The binder covered a surface of the mycobacterial lipoprotein LppE made of strands and neighbouring loops, where a tryptophan and a proline lay among acidic and polar side chains. The binder was a nanobody, whose three variable loops are called CDR1, CDR2 and CDR3.

Target sequence: MEARTIKVLINGSDTGHHLVDCTQVRWLWTLKTLKDDPGITAQLETGGDVVAKLVQINNLGGFTGTFGQDVTGAAQASLRNGTFTIVGTAVGWYDDKPGERSSARFEIITAC

Starting binder sequence: EVQLVESGGGLVQAGGSLRLSCVASGIDIKSNDMAWYRQPPGNERDWVATITPYRTYYADSVKGRFTVSRDNAKNTLYLQMNSLEPEDTATYYCWDYFNEIWGQGTLVTVSS

Co-folded model of the target and the binder:
Amino acid sequence: MEARTIKVLINGSDTGHHLVDCTQVRWLWTLKTLKDDPGITAQLETGGDVVAKLVQINNLGGFTGTFGQDVTGAAQASLRNGTFTIVGTAVGWYDDKPGERSSARFEIITAC
Amino acid sequence: EVQLVESGGGLVQAGGSLRLSCVASGIDIKSNDMAWYRQPPGNERDWVATITPYRTYYADSVKGRFTVSRDNAKNTLYLQMNSLEPEDTATYYCWDYFNEIWGQGTLVTVSS
């Protein structure tokens, strides 16, 4: 994994190279592409089990949508050898049908 | 407790204008994707417009006539409706994609 990069797959398709900004306050990590749109923001906690809290996807693979813990979508997170992995389903829309509620599978990988 | 409350509906003559407001409480909508929907009498809810922090989207039937915006300081979503037609008569609802909640609606009646 190249330093300061984040890999984002939408429905199994690689969305290209992204630079990432990773910040940590106590147990909460925020992983954010340098560009906001297209881009992502993800949050996870590491104080015990690694738990995905939020994934916001802005126009990647034509998809805009959200996973929010206990609100919408679903996700699992892990931290292994300094690498975060978040896999799940976000709810939102595709650019060509913004009024139609849809979902997308995502996979997010970064070593920060 | 999270609430969305629409206001600004009323009776307006065809060709007129109206601005709807959706005030959020219990959540901060600053970074949320938000939408306006409308439900004409006796019909299903139709998508009208969507706003993200970065983009806006409009149904073909309202493009050029309606503008969605937000005021983050007031935690408020707006829909400016110009060149109103009788077919725009509906109850208008705001929607928060992240929290998956609806407002209670505000009625717009456009007379010929």

Residues are numbered sequentially along each chain, without an antibody numbering scheme. All structures and binding effects were computed rather than measured, and may be mistaken. Each trial altered the best design so far, called the parent sequence, and was compared with it.

Trial 1 made the substitution Y57F in CDR2, where the tyrosine packed against target W93 and P98 and hydrogen-bonded to target D95. The prediction was that Y57F may render the binder more potent than the parent sequence. The phenylalanine packed against the same residues, while binder R55 gained a salt bridge to target D95 and a hydrogen bond to target T64. The hydroxyl seemed dispensable, and the gain may have come from this rearrangement. Y57F was carried forward.

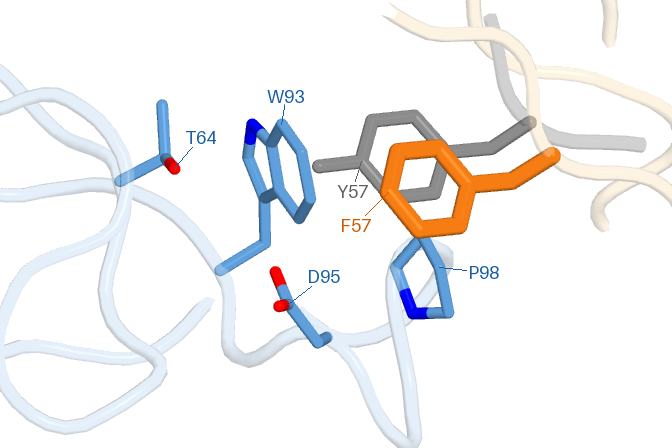
Y57F beside target T64, W93, D95 and P98, with the old side chain gray, the new one orange and target residues blue. The close-ups each come from a single predicted structure, whose polar contacts are dashed; the text follows the consensus of the predictions, so the two can differ.

Trial 2 made E100D in CDR3. The glutamate had formed a hydrogen bond with target T72 and a salt bridge with target R101. With E100D in place, the binder was predicted to bind far worse. Aspartate kept the salt bridge but lost T72, probably because it is a methylene shorter.

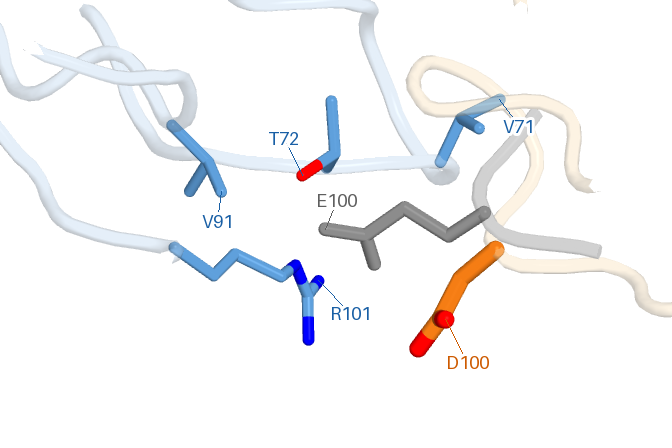
E100D with target V71, T72 and R101.

Trial 3 made Y54L in CDR2, where the tyrosine lay against target D36 and D37 and hydrogen-bonded to D36. Predicted binding deteriorated. Leucine touched only D37. Having no hydrogen-bond donor in its side chain, it was probably a poor partner for this acidic loop.

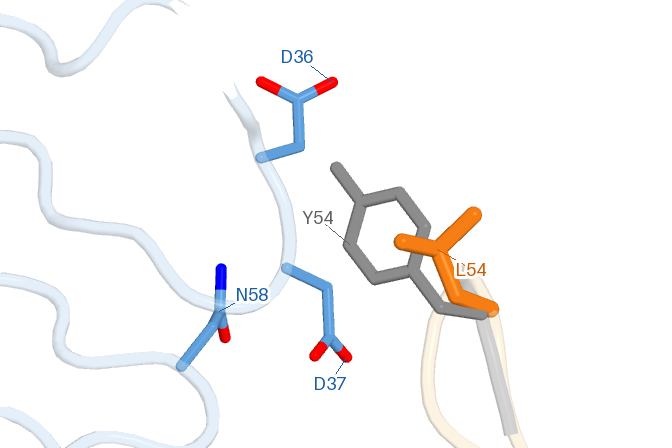
Y54L with target D36, D37 and N58.

Trial 4 made T52W, replacing a CDR2 threonine that rested on target W93. This substitution was expected to render the binder far less potent. The tryptophan contacted target G92, W93 and R101 and hydrogen-bonded to the backbone of target G99, but the binder now sat in a different pose. The large ring probably could not fit the original arrangement, and its new contacts did not compensate.

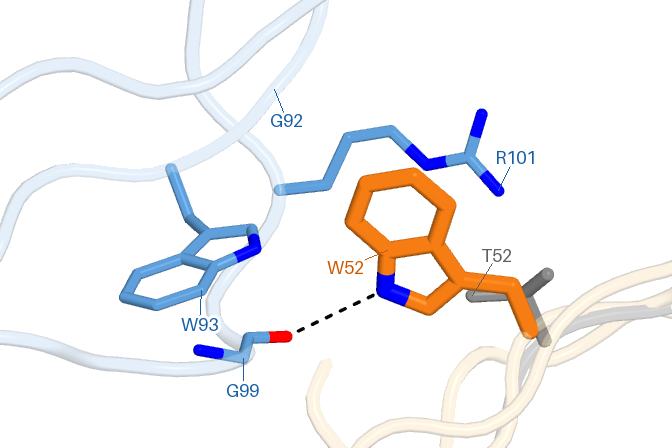
T52W with target G92, W93, G99 and R101, the old binder laid onto the new pose.

Trial 5 combined Y54T with F98L. Binder Y54 had contacted target D36 and D37, while F98, in CDR3, packed on the strand residues L54 and T66 of the target. With both in place, the binder was predicted to bind better. The threonine hydrogen-bonded to target D37 and N58, and the leucine kept the strand contacts. The backbone of binder S31 also gained a hydrogen bond to target Q56. Smaller side chains may have let the loops settle differently, though neither substitution could be credited alone. Both entered the parent sequence.

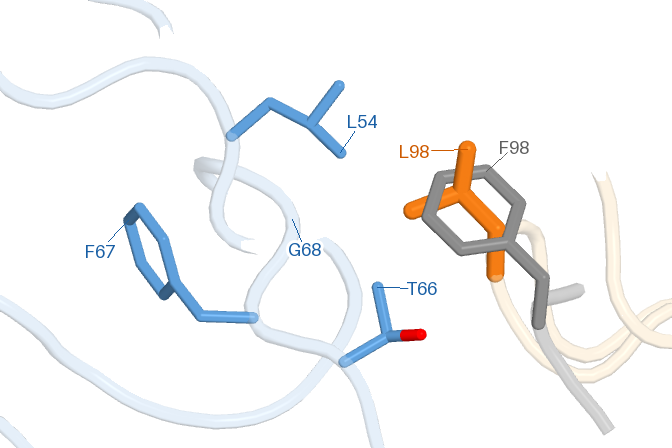
F98L with target L54, T66, F67 and G68.

Trial 6 paired T54V with L98F. Binder T54 had hydrogen-bonded to target D37 and N58, and binder L98 had packed on target L54 and T66. Computed binding deteriorated sharply. Valine, shaped like threonine but lacking its hydroxyl, touched D37 without those hydrogen bonds. Phenylalanine kept the strand contacts, but the bond from binder S31 to target Q56 disappeared. The missing hydroxyl was a plausible cause, although the bulkier ring may have shared the blame.

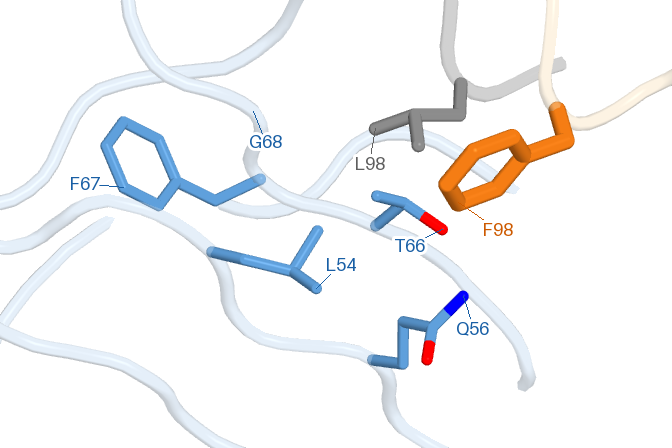
L98F with target L54, Q56, T66 and G68.

Trial 7 made R55Y in CDR2. The arginine had formed salt bridges with target D37 and D95, hydrogen-bonded to target N58 and T64, and lain against target N59. The prediction was that R55Y may render the binder much less potent. No reliable binding arrangement emerged. A neutral, rigid tyrosine presumably could not replace a long, positive side chain linking acidic residues on separate loops.

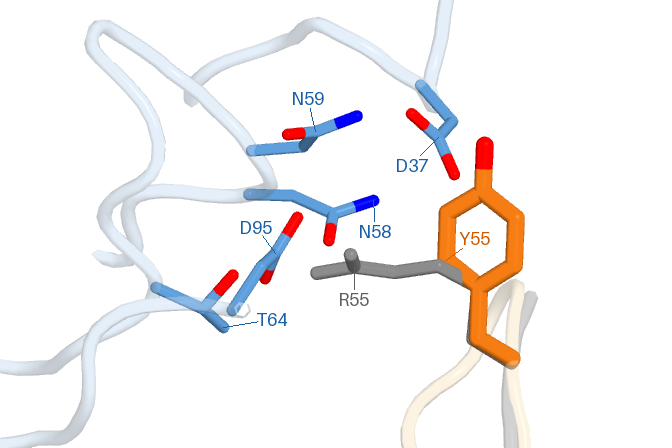
R55Y with target D37, N58, T64 and D95, the variant laid onto the earlier design's pose.

Trial 8 made S31L and N32Q in CDR1. Binder S31 had hydrogen-bonded through its backbone to target Q56, which binder N32 only grazed. With this pair, the binder was expected to bind far worse. The leucine merely brushed Q56, the glutamine found no lasting partner, and binder L98 lost contact with target L54. Larger side chains may have displaced the loop, which would explain the loss of a backbone bond, but their effects were not separated.

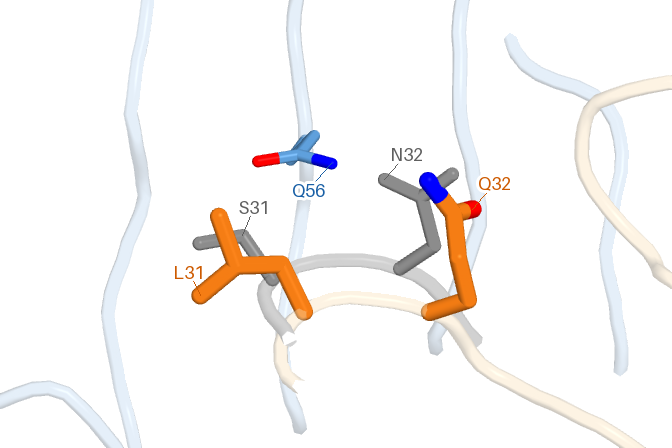
S31L and N32Q with target Q56.

Trial 9 made F57Y, restoring tyrosine where the binder's phenylalanine packed on target W93 and P98. Predicted binding remained comparable. The hydrogen bond to target D95 returned, while binder R55 lost its bonds to target N58 and T64, so gains and losses may have cancelled. The earlier advantage of phenylalanine apparently depended on the surrounding sequence. The parent sequence kept F57.

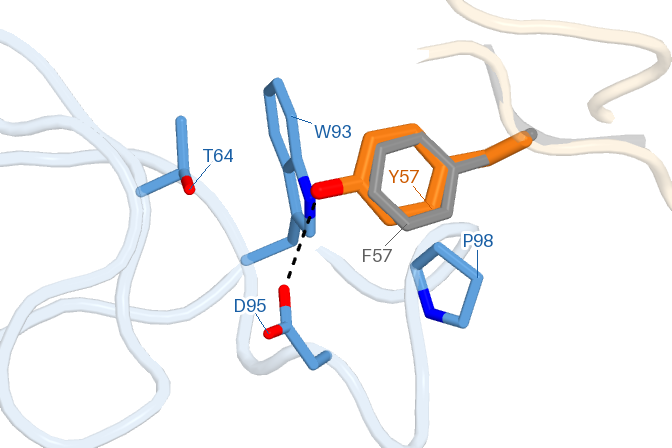
F57Y with target T64, W93, D95 and P98.

Trial 10 combined D33E in CDR1 with Y97Q in CDR3. Both original residues had packed against target W93. Together, the substitutions were predicted to render the binder far less potent. The variant could not be placed on the target with confidence. Lengthening the acid or removing the aromatic ring could each have disturbed the fit around the tryptophan.

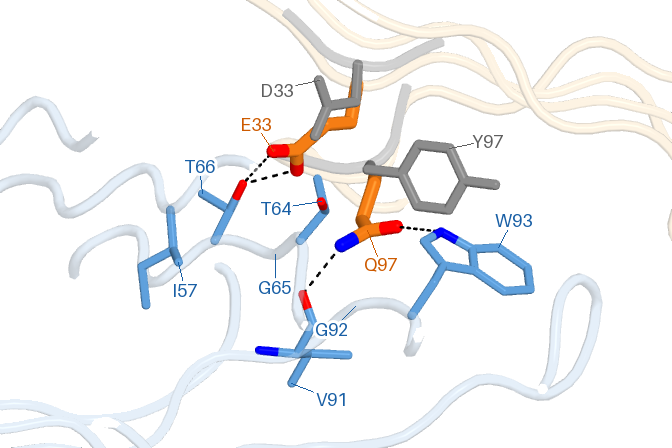
D33E and Y97Q with target T64, T66, V91 and W93.

Trial 11 made D33M alone, again replacing the aspartate that lay against target W93. With methionine there, the binder was expected to bind far worse, and its position on the target became uncertain. Although methionine often packs well on aromatic rings, it may have been too long or too nonpolar for this site.

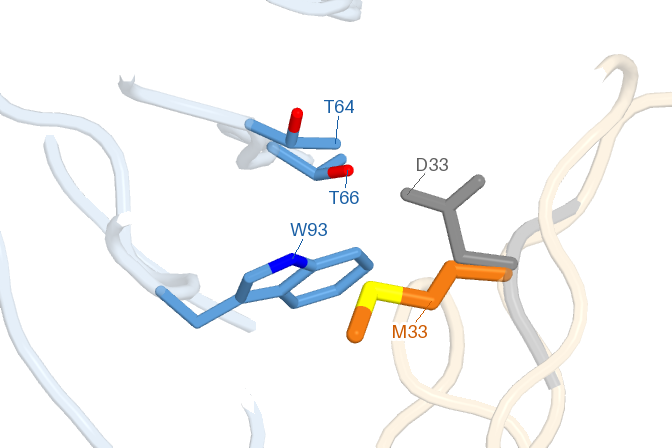
D33M with target T64, T66 and W93, the variant laid onto the earlier design's pose.

Trial 12 made D33N, exchanging that same neighbour of target W93 for its amide. Computed binding improved. Asparagine still packed on W93, and binder T54 and R55 lost their hydrogen bonds to target N58, so the contacts did not explain the gain. Possibly it helped to remove a partly buried charge while preserving size and polarity. D33N was carried forward.

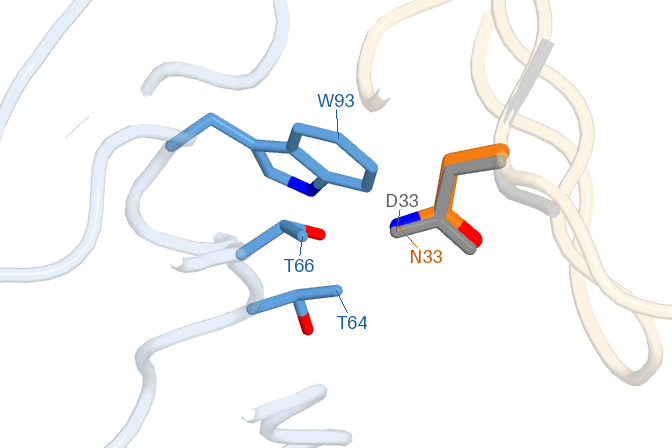
D33N with target T64, T66 and W93.

Trial 13 paired T52P with F57V in CDR2. Binder T52 had touched target W93, and binder F57 had covered target W93 and P98. The prediction was that the pair may render the binder much less potent. No dependable model of the complex resulted. Proline could have distorted the loop, and valine offered far less packing surface than a ring, so either may have been responsible.

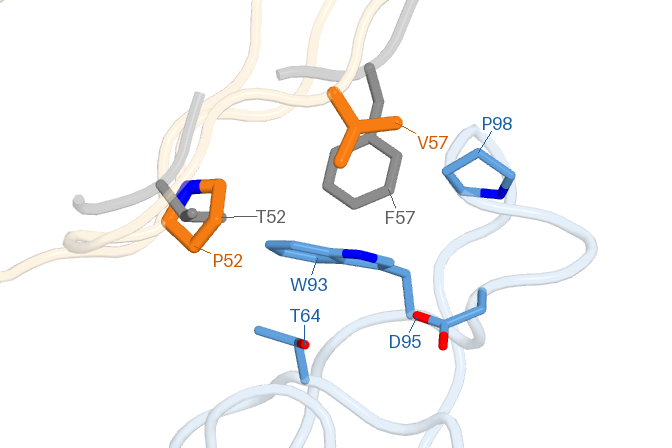
T52P and F57V with target T64, W93, D95 and P98.

Trial 14 made T54S, where the threonine packed against target D37 and hydrogen-bonded to it. With serine in place, the binder was predicted to bind about as well as before. Serine kept both interactions, suggesting that the hydroxyl mattered more than the methyl group. The parent sequence retained T54.

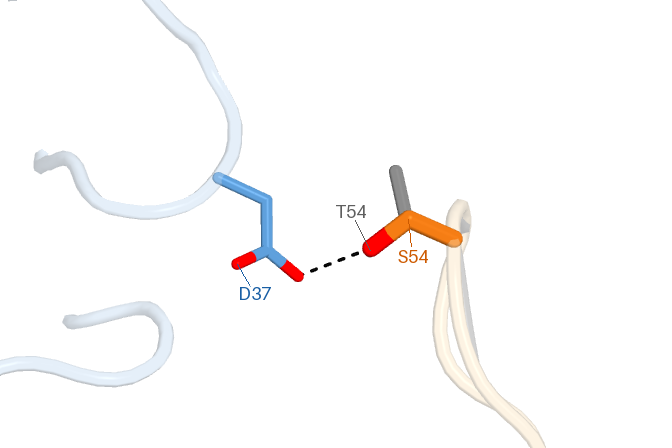
T54S with target D37.

Trial 15 made N33L, replacing the asparagine that rested on target W93. Predicted binding deteriorated greatly, and the binder found no well-defined seat on the target. Leucine resembles asparagine in shape but cannot hydrogen-bond through its side chain. Taken with the methionine result, this suggested that the position needed polarity.

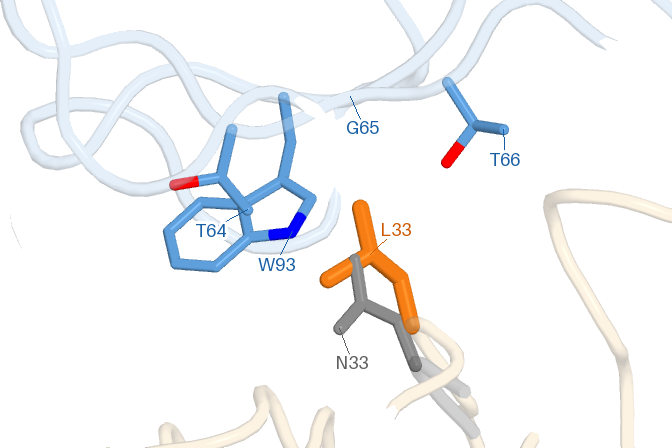
N33L with target T64, T66 and W93.

Trial 16 combined R55G with N99R. Binder R55 had bridged target D37 and D95 and contacted target N59 and T64, whereas N99, in CDR3, had only skimmed target V71. These substitutions were expected to render the binder far less potent. The modelled complex was unreliable. Losing the salt bridges was the likelier cause, given the R55Y result, although the new arginine may also have contributed.

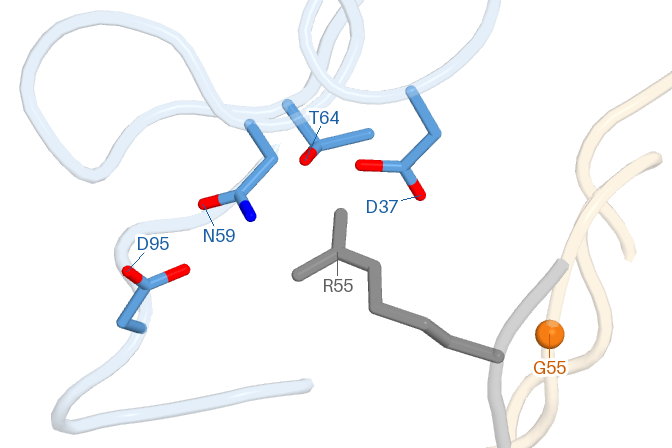
R55G with target D37, N59, T64 and D95.

The best design overall came from trial 12 and carried D33N, Y54T, Y57F and F98L. It was predicted to bind far better than the starting binder, with a confidently modelled interface.

Final binder sequence: EVQLVESGGGLVQAGGSLRLSCVASGIDIKSNNMAWYRQPPGNERDWVATITPTRTFYADSVKGRFTVSRDNAKNTLYLQMNSLEPEDTATYYCWDYLNEIWGQGTLVTVSS

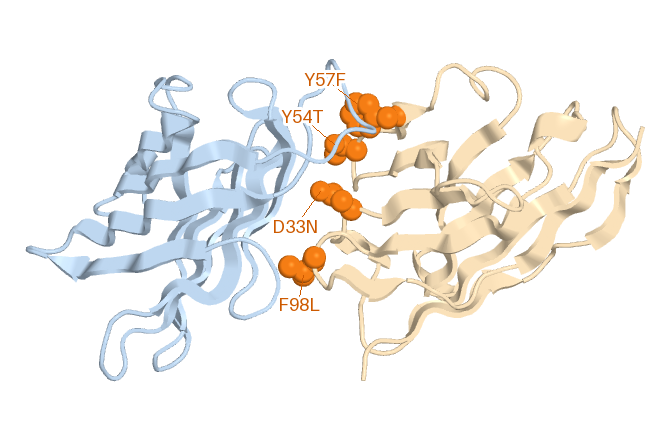
The final complex, with the target pale blue, the binder pale orange and the side chains that differ from the start as orange spheres.

Taken together, the predictions favored a binder that enclosed target W93 with N33, T50, T52, F57 and Y97, while framework W47 lay on target P98 and G99. They preferred a short, neutral, polar side chain at binder position 33 and a small one at 52, and accepted either phenylalanine or tyrosine at 57.

On the acidic side of the site, they favored threonine or serine at binder position 54 to bond with target D37, and arginine at 55 to span target D37 and D95. Glutamate at binder position 100 reached target T72 where aspartate fell short. Binder L98 on the target strands and the backbone bond from binder S31 to target Q56 completed the interface, though neither was tested alone. The predictions argued against hydrophobic side chains at binder positions 33 and 54, a bulky ring at 52, enlarging 31 and 32 together, and giving up the positive charge at 55.